The target is a NUDIX domain-containing protein from Clostridia.

Target sequence: MVQVAFYDRAEDSVYKFAVIGAKKDGRWLLCRHGKRNTWECPGGHREAGERIEDTAKRELFEETGAETYVLHPVCAYSCMRNGGEASFGMLYFAQIESLGILPDYEIAEVKCFDELPKEREFWTYPDIQPYLIEKLDSFIEKGLAKE

Starting nanobody, numbered sequentially along the chain: QVQLQESGGGLVQAGGSLRLSCAASGNTFGIYLMGWYRQAPGKERELVASILRLGFADYADSVKGRFTISRDNAKNTVYLQMNSLKPEDTAVYYCAASQNPFSVISPGDEKAYAYWGQGTQVTVSS

Co-folded model of the target and the binder:
Amino acid sequence: MVQVAFYDRAEDSVYKFAVIGAKKDGRWLLCRHGKRNTWECPGGHREAGERIEDTAKRELFEETGAETYVLHPVCAYSCMRNGGEASFGMLYFAQIESLGILPDYEIAEVKCFDELPKEREFWTYPDIQPYLIEKLDSFIEKGLAKE
Amino acid sequence: QVQLQESGGGLVQAGGSLRLSCAASGNTFGIYLMGWYRQAPGKERELVASILRLGFADYADSVKGRFTISRDNAKNTVYLQMNSLKPEDTAVYYCAASQNPFSVISPGDEKAYAYWGQGTQVTVSS
């Protein structure tokens, strides 16, 4: 059983990773890892010396090639599997203005979606990222995101 | 406050179908997760199906392929279509709902749900 919890924010040092819900021209921008047939939001683990916002910007570039965008912090979240230790991440929303060439890292493909597939087999993290999408949608609907 | 009212329960023969409904009323803005739980006599209450506002659904293994959860956000109503019913599906079925800003979202954790209906009995005869 996976448990996802949301928080307004946490101390920067707590965050192990950042995940970015990205949109371009009103469509969700998702990425596919070269070793997988599934899709996910851009994101990744914090590296040494980074604040979590630095992680978000770096991962957004590395996984989509995004060049210009507006980045909004949304909330902190935690994941806990089978009563194990919780991991904390920071959720961002990015309104992408321009994409460059996809850097040659782990992501093989970036794609825009008008509507997101609901099938579990589409998602790399089916027990986590649908909940993040719901939070992002609520954030966007309330008008907290700026273009 | 949100009030949940279940309907559609009853007696049905094995192999039959039922459709449960749960209407939410009151301050329903921002209802995030809705679900169906069931409790058979002498057993713990268990998750049957859950659905997020955008339509992402999850099911208990015992009902996959037989039950379908759906949601009409305009009517604040969640439905459970139950096909190929078996005697082991006999239980009181409860509608449950969460609302932002809950700090924990887990379809299988009863603490994730702030609101509960009074339940509707489903009885499946052999």
């Amino acid at each position: 059983m996976v448990q996802v919890a949301f928080y307004d924010r946490a101390e920067d040092s707590v965050y192990k990773f950042a995940v970015i819900g990205a949109k371009k021209d009103g469509r969700w921008l998702l990425c596919r890892h070269g070793k997988r047939n599934t899709w996910e939001c851009p994101g990744g683990h914090r590296e040494a010396g980074e604040r979590i916002e630095d992680t978000a910007k770096r991962e957004l570039f590395e996984e989509t090639g995004a060049e210009t965008y507006v980045l909004h912090p949304v909330c902190a979240y935690s994941c806990m599997r089978n009563g194990g230790e919780a991991s904390f991440g920071m959720l961002y929303f990015a309104q992408i203005e321009s994409l460059g060439i996809l850097p040659d890292y782990e992501i093989a493909e970036v794609k825009c979606f008008d509507e997101l597939p609901k099938e579990r087999e589409f998602w790399t993290y089916p027990d986590i990222q649908p909940y993040l999408i719901e939070k992002l949608d609520s954030f966007i609907e309330k008008g907290l995101a700026k273009e | 406050q949100v009030q949940l009212q279940e309907s559609g329960g009853g007696l049905v023969q094995a192999g039959g179908s039922l459709r449960l409904s749960c209407a939410a009323s009151g301050n329903t803005f921002g209802i995030y997760l809705m679900g169906w739980y069931r409790q058979a006599p002498g057993k713990e209450r268990e998750l049957v199906a859950s659905i997020l506002r955008l339509g992402f659904a999850d099911y208990a293994d015992s009902v996959k392929g037989r039950f379908t959860i759906s949601r009409d956000n305009a009517k604040n109503t969640v439905y459970l279509q139950m096909n190929s019913l078996k005697p082991e599906d006999t239980a009181v079925y409860y509608c449950a709902a969460s609302q932002n800003p809950f700090s924990v979202i887990s379809p299988g954790d009863e603490k994730a749900y702030a609101y509960w209906g009074q339940g509707t009995q489903v009885t499946v005869s052999s």

All structures and binding outcomes here are computational predictions, and none has been measured.

The first mutant is p.Ser103Thr, in CDR3 of the starting nanobody, the initial reference. Ser103 forms a backbone hydrogen bond with target Phe6. The modelled interaction stays about the same. Threonine loses that bond and only grazes target Val4 and Ala5, suggesting that the bond is dispensable. The reference stands.

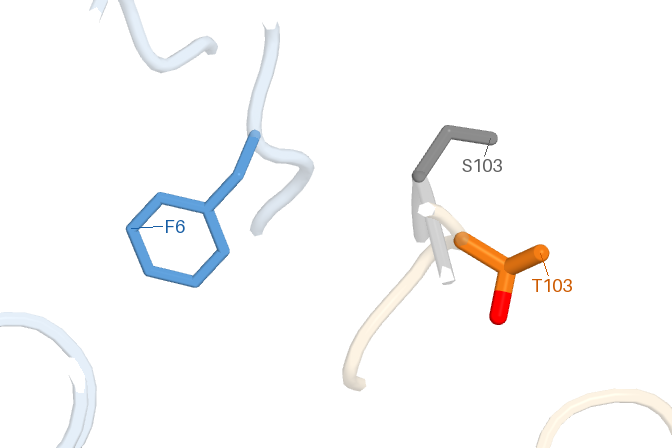
p.Ser103Thr beside target Phe6, with the old side chain gray, the new one orange and the target blue. In every panel, a dashed line is a polar contact in that particular model; only those that persist from model to model count as bonds in the text.

In p.Leu52Gln+p.Pro107Asp, the CDR2 leucine rests against target Pro130, Tyr131 and Glu134, while the CDR3 proline skims Tyr131. The pair is expected to hurt and is dropped. Both replacements keep the same neighbors, so the cost may lie in bringing polar groups against the target's rings.

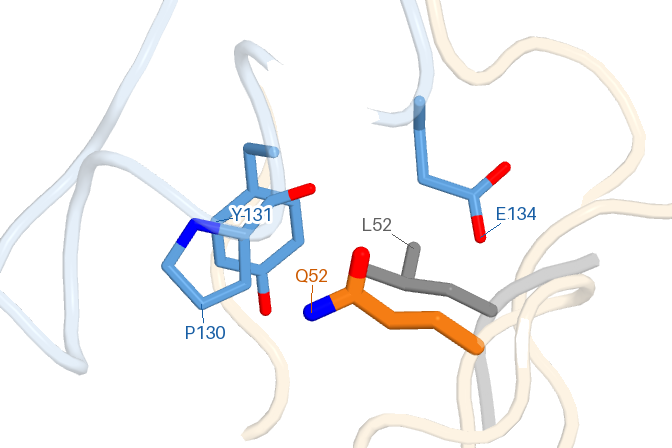
p.Leu52Gln with target Pro130, Tyr131 and Glu134.

Next, p.Tyr32Asp+p.Phe56Asp replaces a CDR1 tyrosine touching target Glu134 and a CDR2 phenylalanine lying against target Lys118, Trp123, Pro130 and Ile133. The modelled interaction gets much weaker, and the reference stays. No reliable binding arrangement emerges. Aspartate probably suits neither an acidic neighbor nor a largely nonpolar patch, though the two effects cannot be separated.

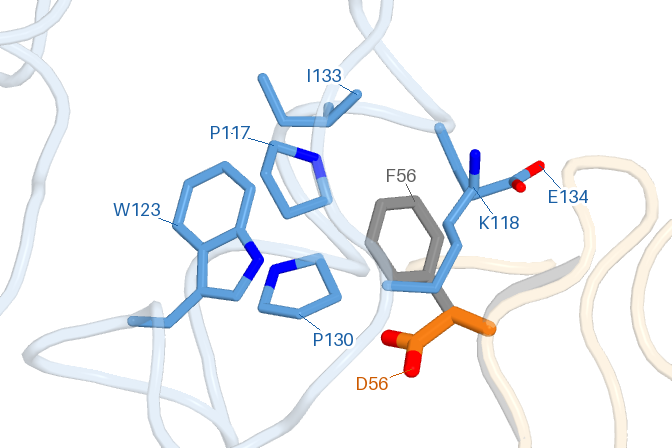
p.Phe56Asp, overlaid on the reference pose, with target Lys118, Trp123, Pro130 and Ile133.

With p.Ser103Tyr+p.Pro107Tyr, rings replace the serine bonded to target Phe6 and the proline near target Tyr131. The modelled interaction hardly changes, so neither is kept. Tyr103 meets target Ala5, and Tyr107 lies against target Tyr131 and hydrogen-bonds to it, Arg120 and Asp127. These gains may merely offset the lost Phe6 bond or the cost of burying polar groups.

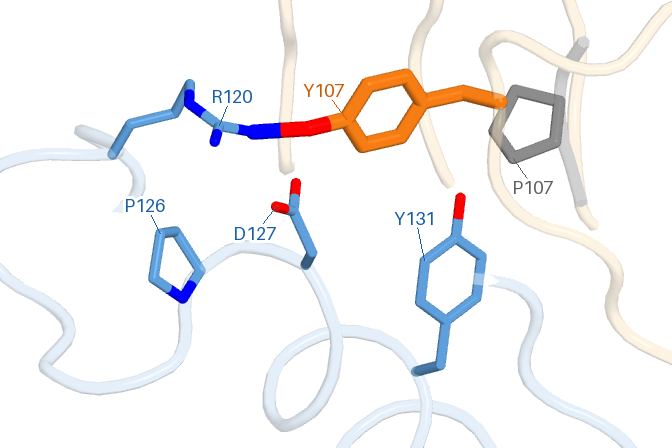
p.Pro107Tyr with target Arg120, Asp127 and Tyr131.

The mutant p.Phe56Tyr+p.Pro101Phe alters the ring beside target Trp123 and Pro130, along with a CDR3 proline that has no lasting target contact. The modelled interaction gets stronger, and this becomes the reference. Tyr56 hydrogen-bonds to the backbone of target Pro126 and reaches Arg120, while nanobody Ala57 gains a backbone bond with target Lys118. Phe101 finds no stable partner. The added hydroxyl is a plausible cause, but an indirect effect of Phe101 remains possible.

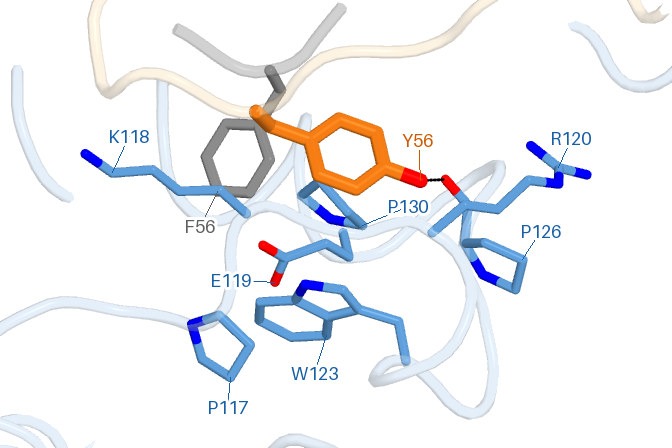
p.Phe56Tyr with target Lys118, Arg120, Trp123, Pro126 and Pro130.

In p.Leu54Ile, the original CDR2 leucine touches target Glu134 and Asp137 and bonds to Glu134 through its backbone. The mutation is expected to help and joins the reference. Isoleucine keeps these contacts and adds target Ile133, while nanobody Tyr32 settles against target Glu134 and Tyr56 against target Tyr131. Branching nearer the backbone apparently fits this helix face better.

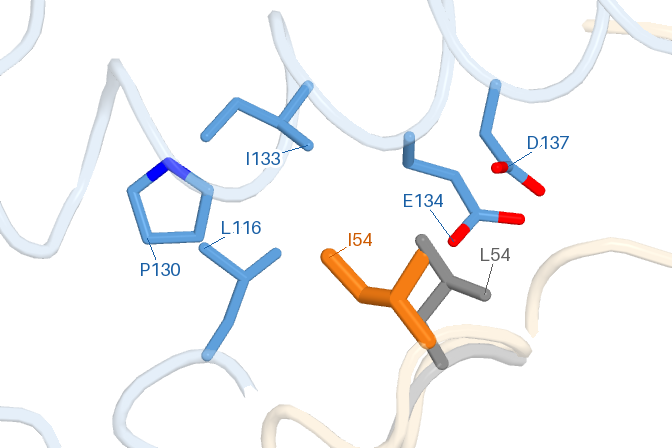
p.Leu54Ile with target Ile133, Glu134 and Asp137.

The pair p.Phe29Ser+p.Ser103Asn changes residues with only glancing contacts, Phe29 of CDR1 with target Glu141 and Ser103 with target Ala5 and Phe6. The modelled interaction strengthens, and both are carried forward. Ser29 has no lasting contact, and Asn103 touches target Val2. CDR3 also shifts along the target's N-terminal strand: nanobody Phe102 now pairs its backbone with target Phe6, and Val104 replaces Ile105 as the partner of target Val4. This new register may explain the gain, whichever mutation causes it.

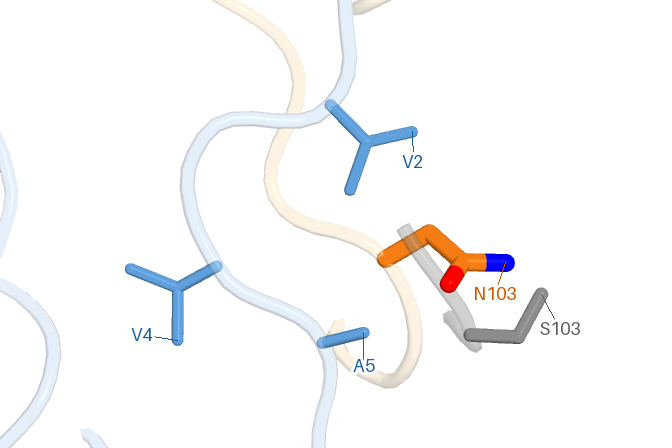
p.Ser103Asn with target Val2, Val4 and Ala5.

In p.Tyr56Trp+p.Ala57Glu, the tyrosine sits among target Lys118, Glu119, Arg120, Trp123 and Pro130 and bonds to Pro126, while the alanine pairs with the backbone of target Lys118. The combination is expected to hurt badly and is discarded. Tryptophan touches more of the target, but the Pro126 and Lys118 bonds vanish and CDR3 slips from its new register. Extra surface seems a poor substitute for these bonds.

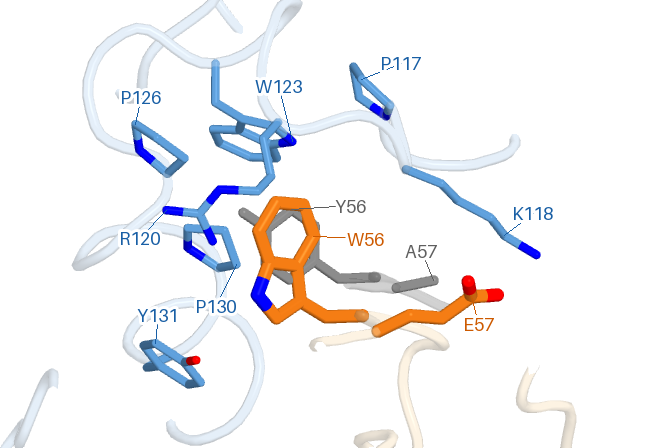
p.Tyr56Trp+p.Ala57Glu with target Lys118, Arg120, Trp123, Pro126 and Tyr131.

For p.Leu52Tyr+p.Asp109Glu, the starting points are a leucine against target Tyr131 and Glu134 and a CDR3 aspartate brushing target Met1. The modelled interaction weakens sharply, leaving the reference in place. The mutant cannot be placed on the target with confidence. Crowding by the larger ring at 52 is plausible, although Glu109 may contribute.

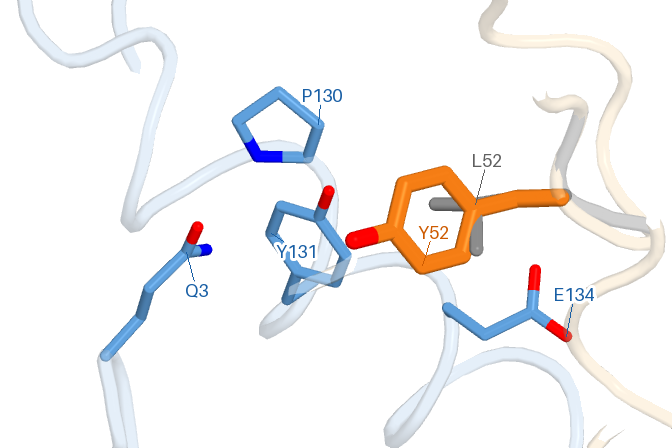
p.Leu52Tyr, overlaid on the reference pose, with target Pro130, Tyr131 and Glu134.

The single mutation p.Gly55Pro concerns a CDR2 glycine in faint contact with target Lys118. It is expected to hurt greatly and is not kept. Proline does lean on that lysine, but nanobody Arg53 loses its salt bridge to target Asp137, and Tyr56 leaves target Lys118 and Glu119. The loop probably needs a backbone shape that glycine allows and proline forbids.

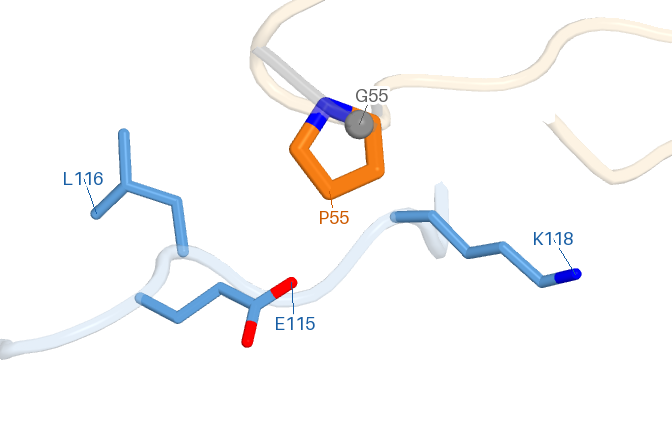
p.Gly55Pro with target Glu115, Leu116 and Lys118.

In p.Tyr56Trp+p.Phe101Arg, the tyrosine bonded to target Pro126 changes together with Phe101, which in the current reference lies against target Phe6, Glu134 and Lys135. The modelled interaction gets far weaker, and the reference holds. Trp56 again lacks the Pro126 bond. Arg101 makes a backbone hydrogen bond with target Lys135 but gives up the ring's packing and brings positive charge near target Lys142. Both CDR2 and CDR3 lose backbone pairings, and either mutation could be responsible.

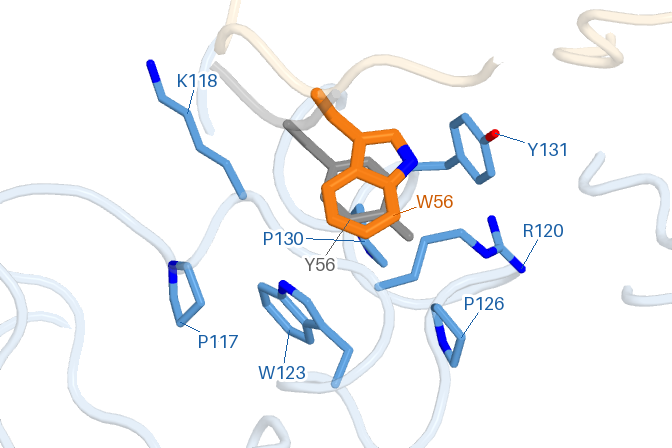
p.Tyr56Trp with target Lys118, Arg120, Trp123, Pro126 and Pro130.

The mutant p.Arg53Thr+p.Pro107Ile replaces a CDR2 arginine that forms salt bridges with target Glu134, Asp137 and Glu141, and a proline that grazes target Gln3 and Tyr131. A large weakening of the modelled interaction follows, so both are dropped. Thr53 hydrogen-bonds to Glu134 in place of the salt bridges. Ile107 presses against Tyr131, and CDR3 loses its pairing register, which may matter more than the missing charge.

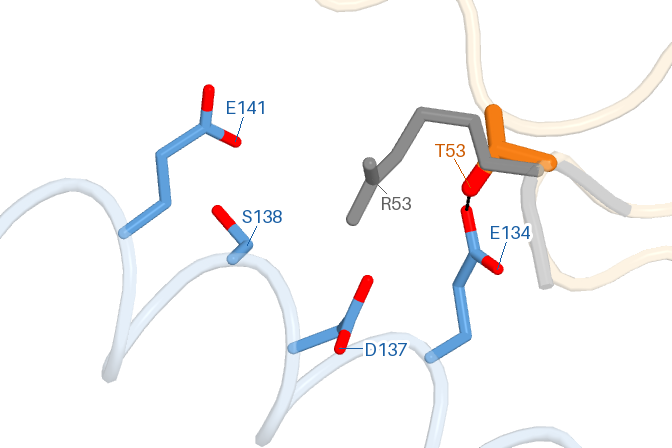
p.Arg53Thr with target Glu134, Asp137 and Glu141.

With p.Tyr32Leu+p.Tyr56Asn, one tyrosine is taken from beside target Glu134 and another from the patch around target Trp123. This is expected to hurt severely, and the reference is retained. The prediction yields no dependable complex. As with the aspartate pair, removing both rings probably costs too much packing.

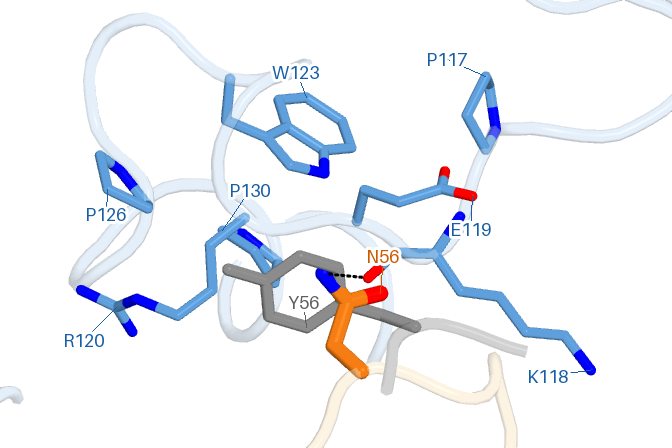
p.Tyr56Asn with target Lys118, Arg120, Trp123, Pro126 and Pro130.

Next comes p.Tyr56Phe+p.Pro107Leu, which alters the tyrosine bonded to target Pro126 and the proline skimming target Gln3 and Tyr131. The modelled interaction becomes much weaker, and neither is adopted. Phe56 lacks the hydrogen bond and no longer touches target Lys118 or Glu119. Leu107 meets Tyr131, and CDR3 loses its register, as it does with Ile107. Both the missing hydroxyl and the altered loop may count.

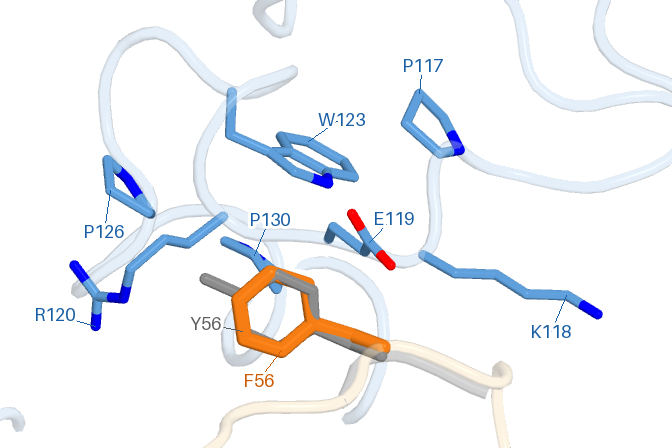
p.Tyr56Phe with target Arg120, Trp123, Pro126 and Pro130.

In p.Arg53Ser+p.Ser106Ala, the arginine bridging the target's acidic helix face changes along with a CDR3 serine whose backbone pairs with target Met1. The modelled interaction is essentially unchanged, and the reference stays. Ser53 keeps its backbone bond to target Glu134 and adds a side-chain bond, while Ala106 retains the Met1 pairing and touches target Gln3. Unless alanine is compensating, the salt bridges contribute less than their appearance suggests.

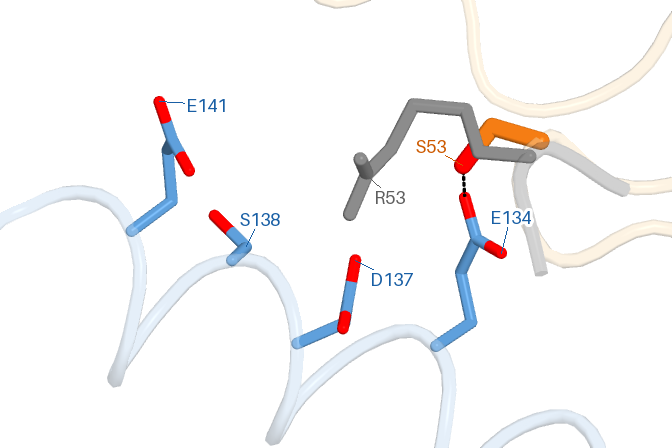
p.Arg53Ser with target Glu134, Asp137 and Glu141.

On its own, p.Phe101Asn exchanges the ring that lies against target Phe6, Glu134 and Lys135. The mutation is expected to hurt and is set aside. Asparagine has no lasting target contact, and nanobody Phe102 loses its backbone bond to target Phe6. The ring thus appears to help hold CDR3 against the strand.

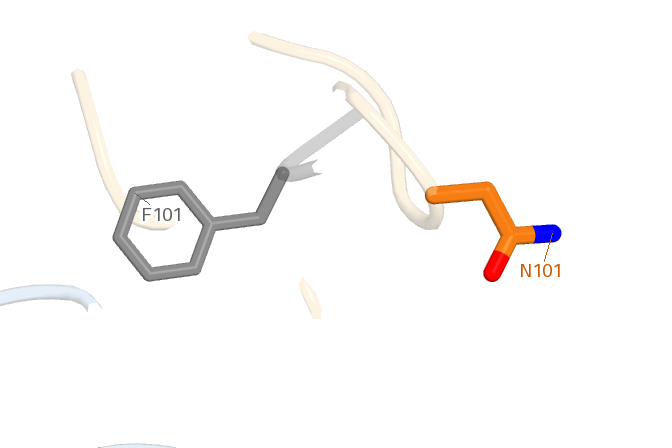
p.Phe101Asn, with the reference nanobody overlaid on the mutant's pose and no target residue near enough to draw.

In p.Ile54Asn+p.Ala57Pro, the isoleucine nestles among target Leu116, Ile133, Glu134 and Asp137, and the alanine pairs with target Lys118. The modelled interaction gets far weaker, so the reference is unchanged. Asn54 hydrogen-bonds to Glu134 but abandons the nonpolar contacts. Pro57 touches Lys118 without the backbone bond, perhaps because proline has no amide hydrogen. Nanobody Arg53 also loses bonds to the target helix, suggesting a wider disturbance of CDR2.

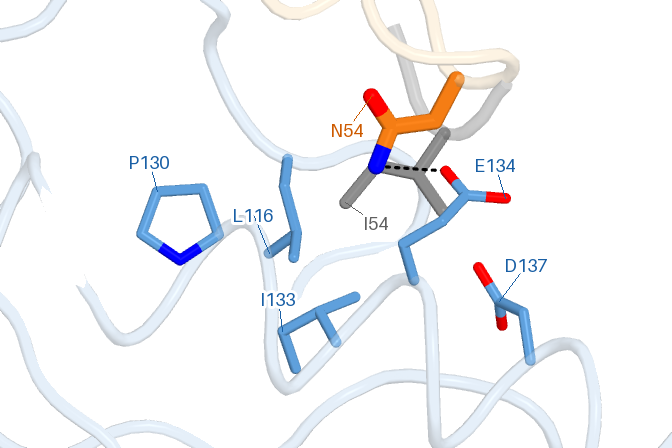
p.Ile54Asn with target Leu116, Ile133, Glu134 and Asp137.

The best design overall carries p.Phe29Ser+p.Leu54Ile+p.Phe56Tyr+p.Pro101Phe+p.Ser103Asn. Its modelled interaction is far stronger than that of the starting nanobody, and its interface is predicted with confidence.

Final sequence: QVQLQESGGGLVQAGGSLRLSCAASGNTSGIYLMGWYRQAPGKERELVASILRIGYADYADSVKGRFTISRDNAKNTVYLQMNSLKPEDTAVYYCAASQNFFNVISPGDEKAYAYWGQGTQVTVSS

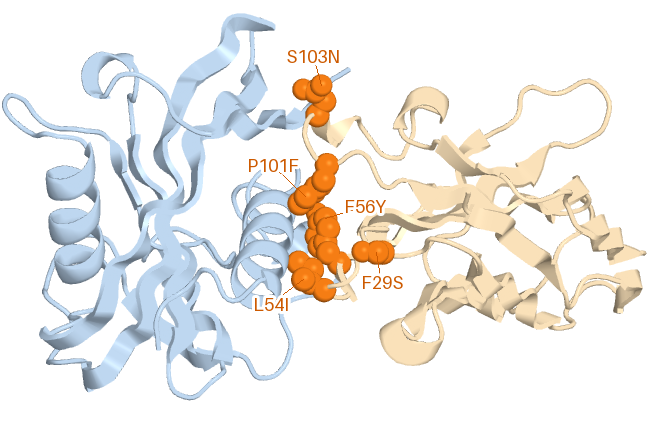
The final complex, with the target pale blue, the nanobody pale orange and the mutated side chains as orange spheres.

Against this target, the predictions favor close packing by CDR2 combined with backbone pairing by CDR3. In CDR2, they prefer leucine at 52 beside target Tyr131, isoleucine at 54 against target Leu116 and Ile133, and tyrosine at 56, whose ring meets target Trp123 and Pro130 while its hydroxyl can reach Pro126. Gly55 and Ala57 appear to preserve the loop's shape and its pairing with target Lys118. Nanobody Asp58 supplies a salt bridge to target Arg120 and Tyr32 covers target Glu134, though neither is tested alone. Position 53 seems to accept serine in place of arginine.

In CDR3, the predictions favor an aromatic ring at 101 against target Phe6, with nanobody residues 102, 104 and 106 pairing along the target's N-terminal strand, a register that appears when Ser29 and Asn103 enter together. They disfavor proline at 55 and asparagine at 101. On the less direct evidence of double mutants, they also disfavor small polar residues at 54 or 56, glutamine or tyrosine at 52, tryptophan at 56, proline or glutamate at 57, and branched aliphatic residues at 107.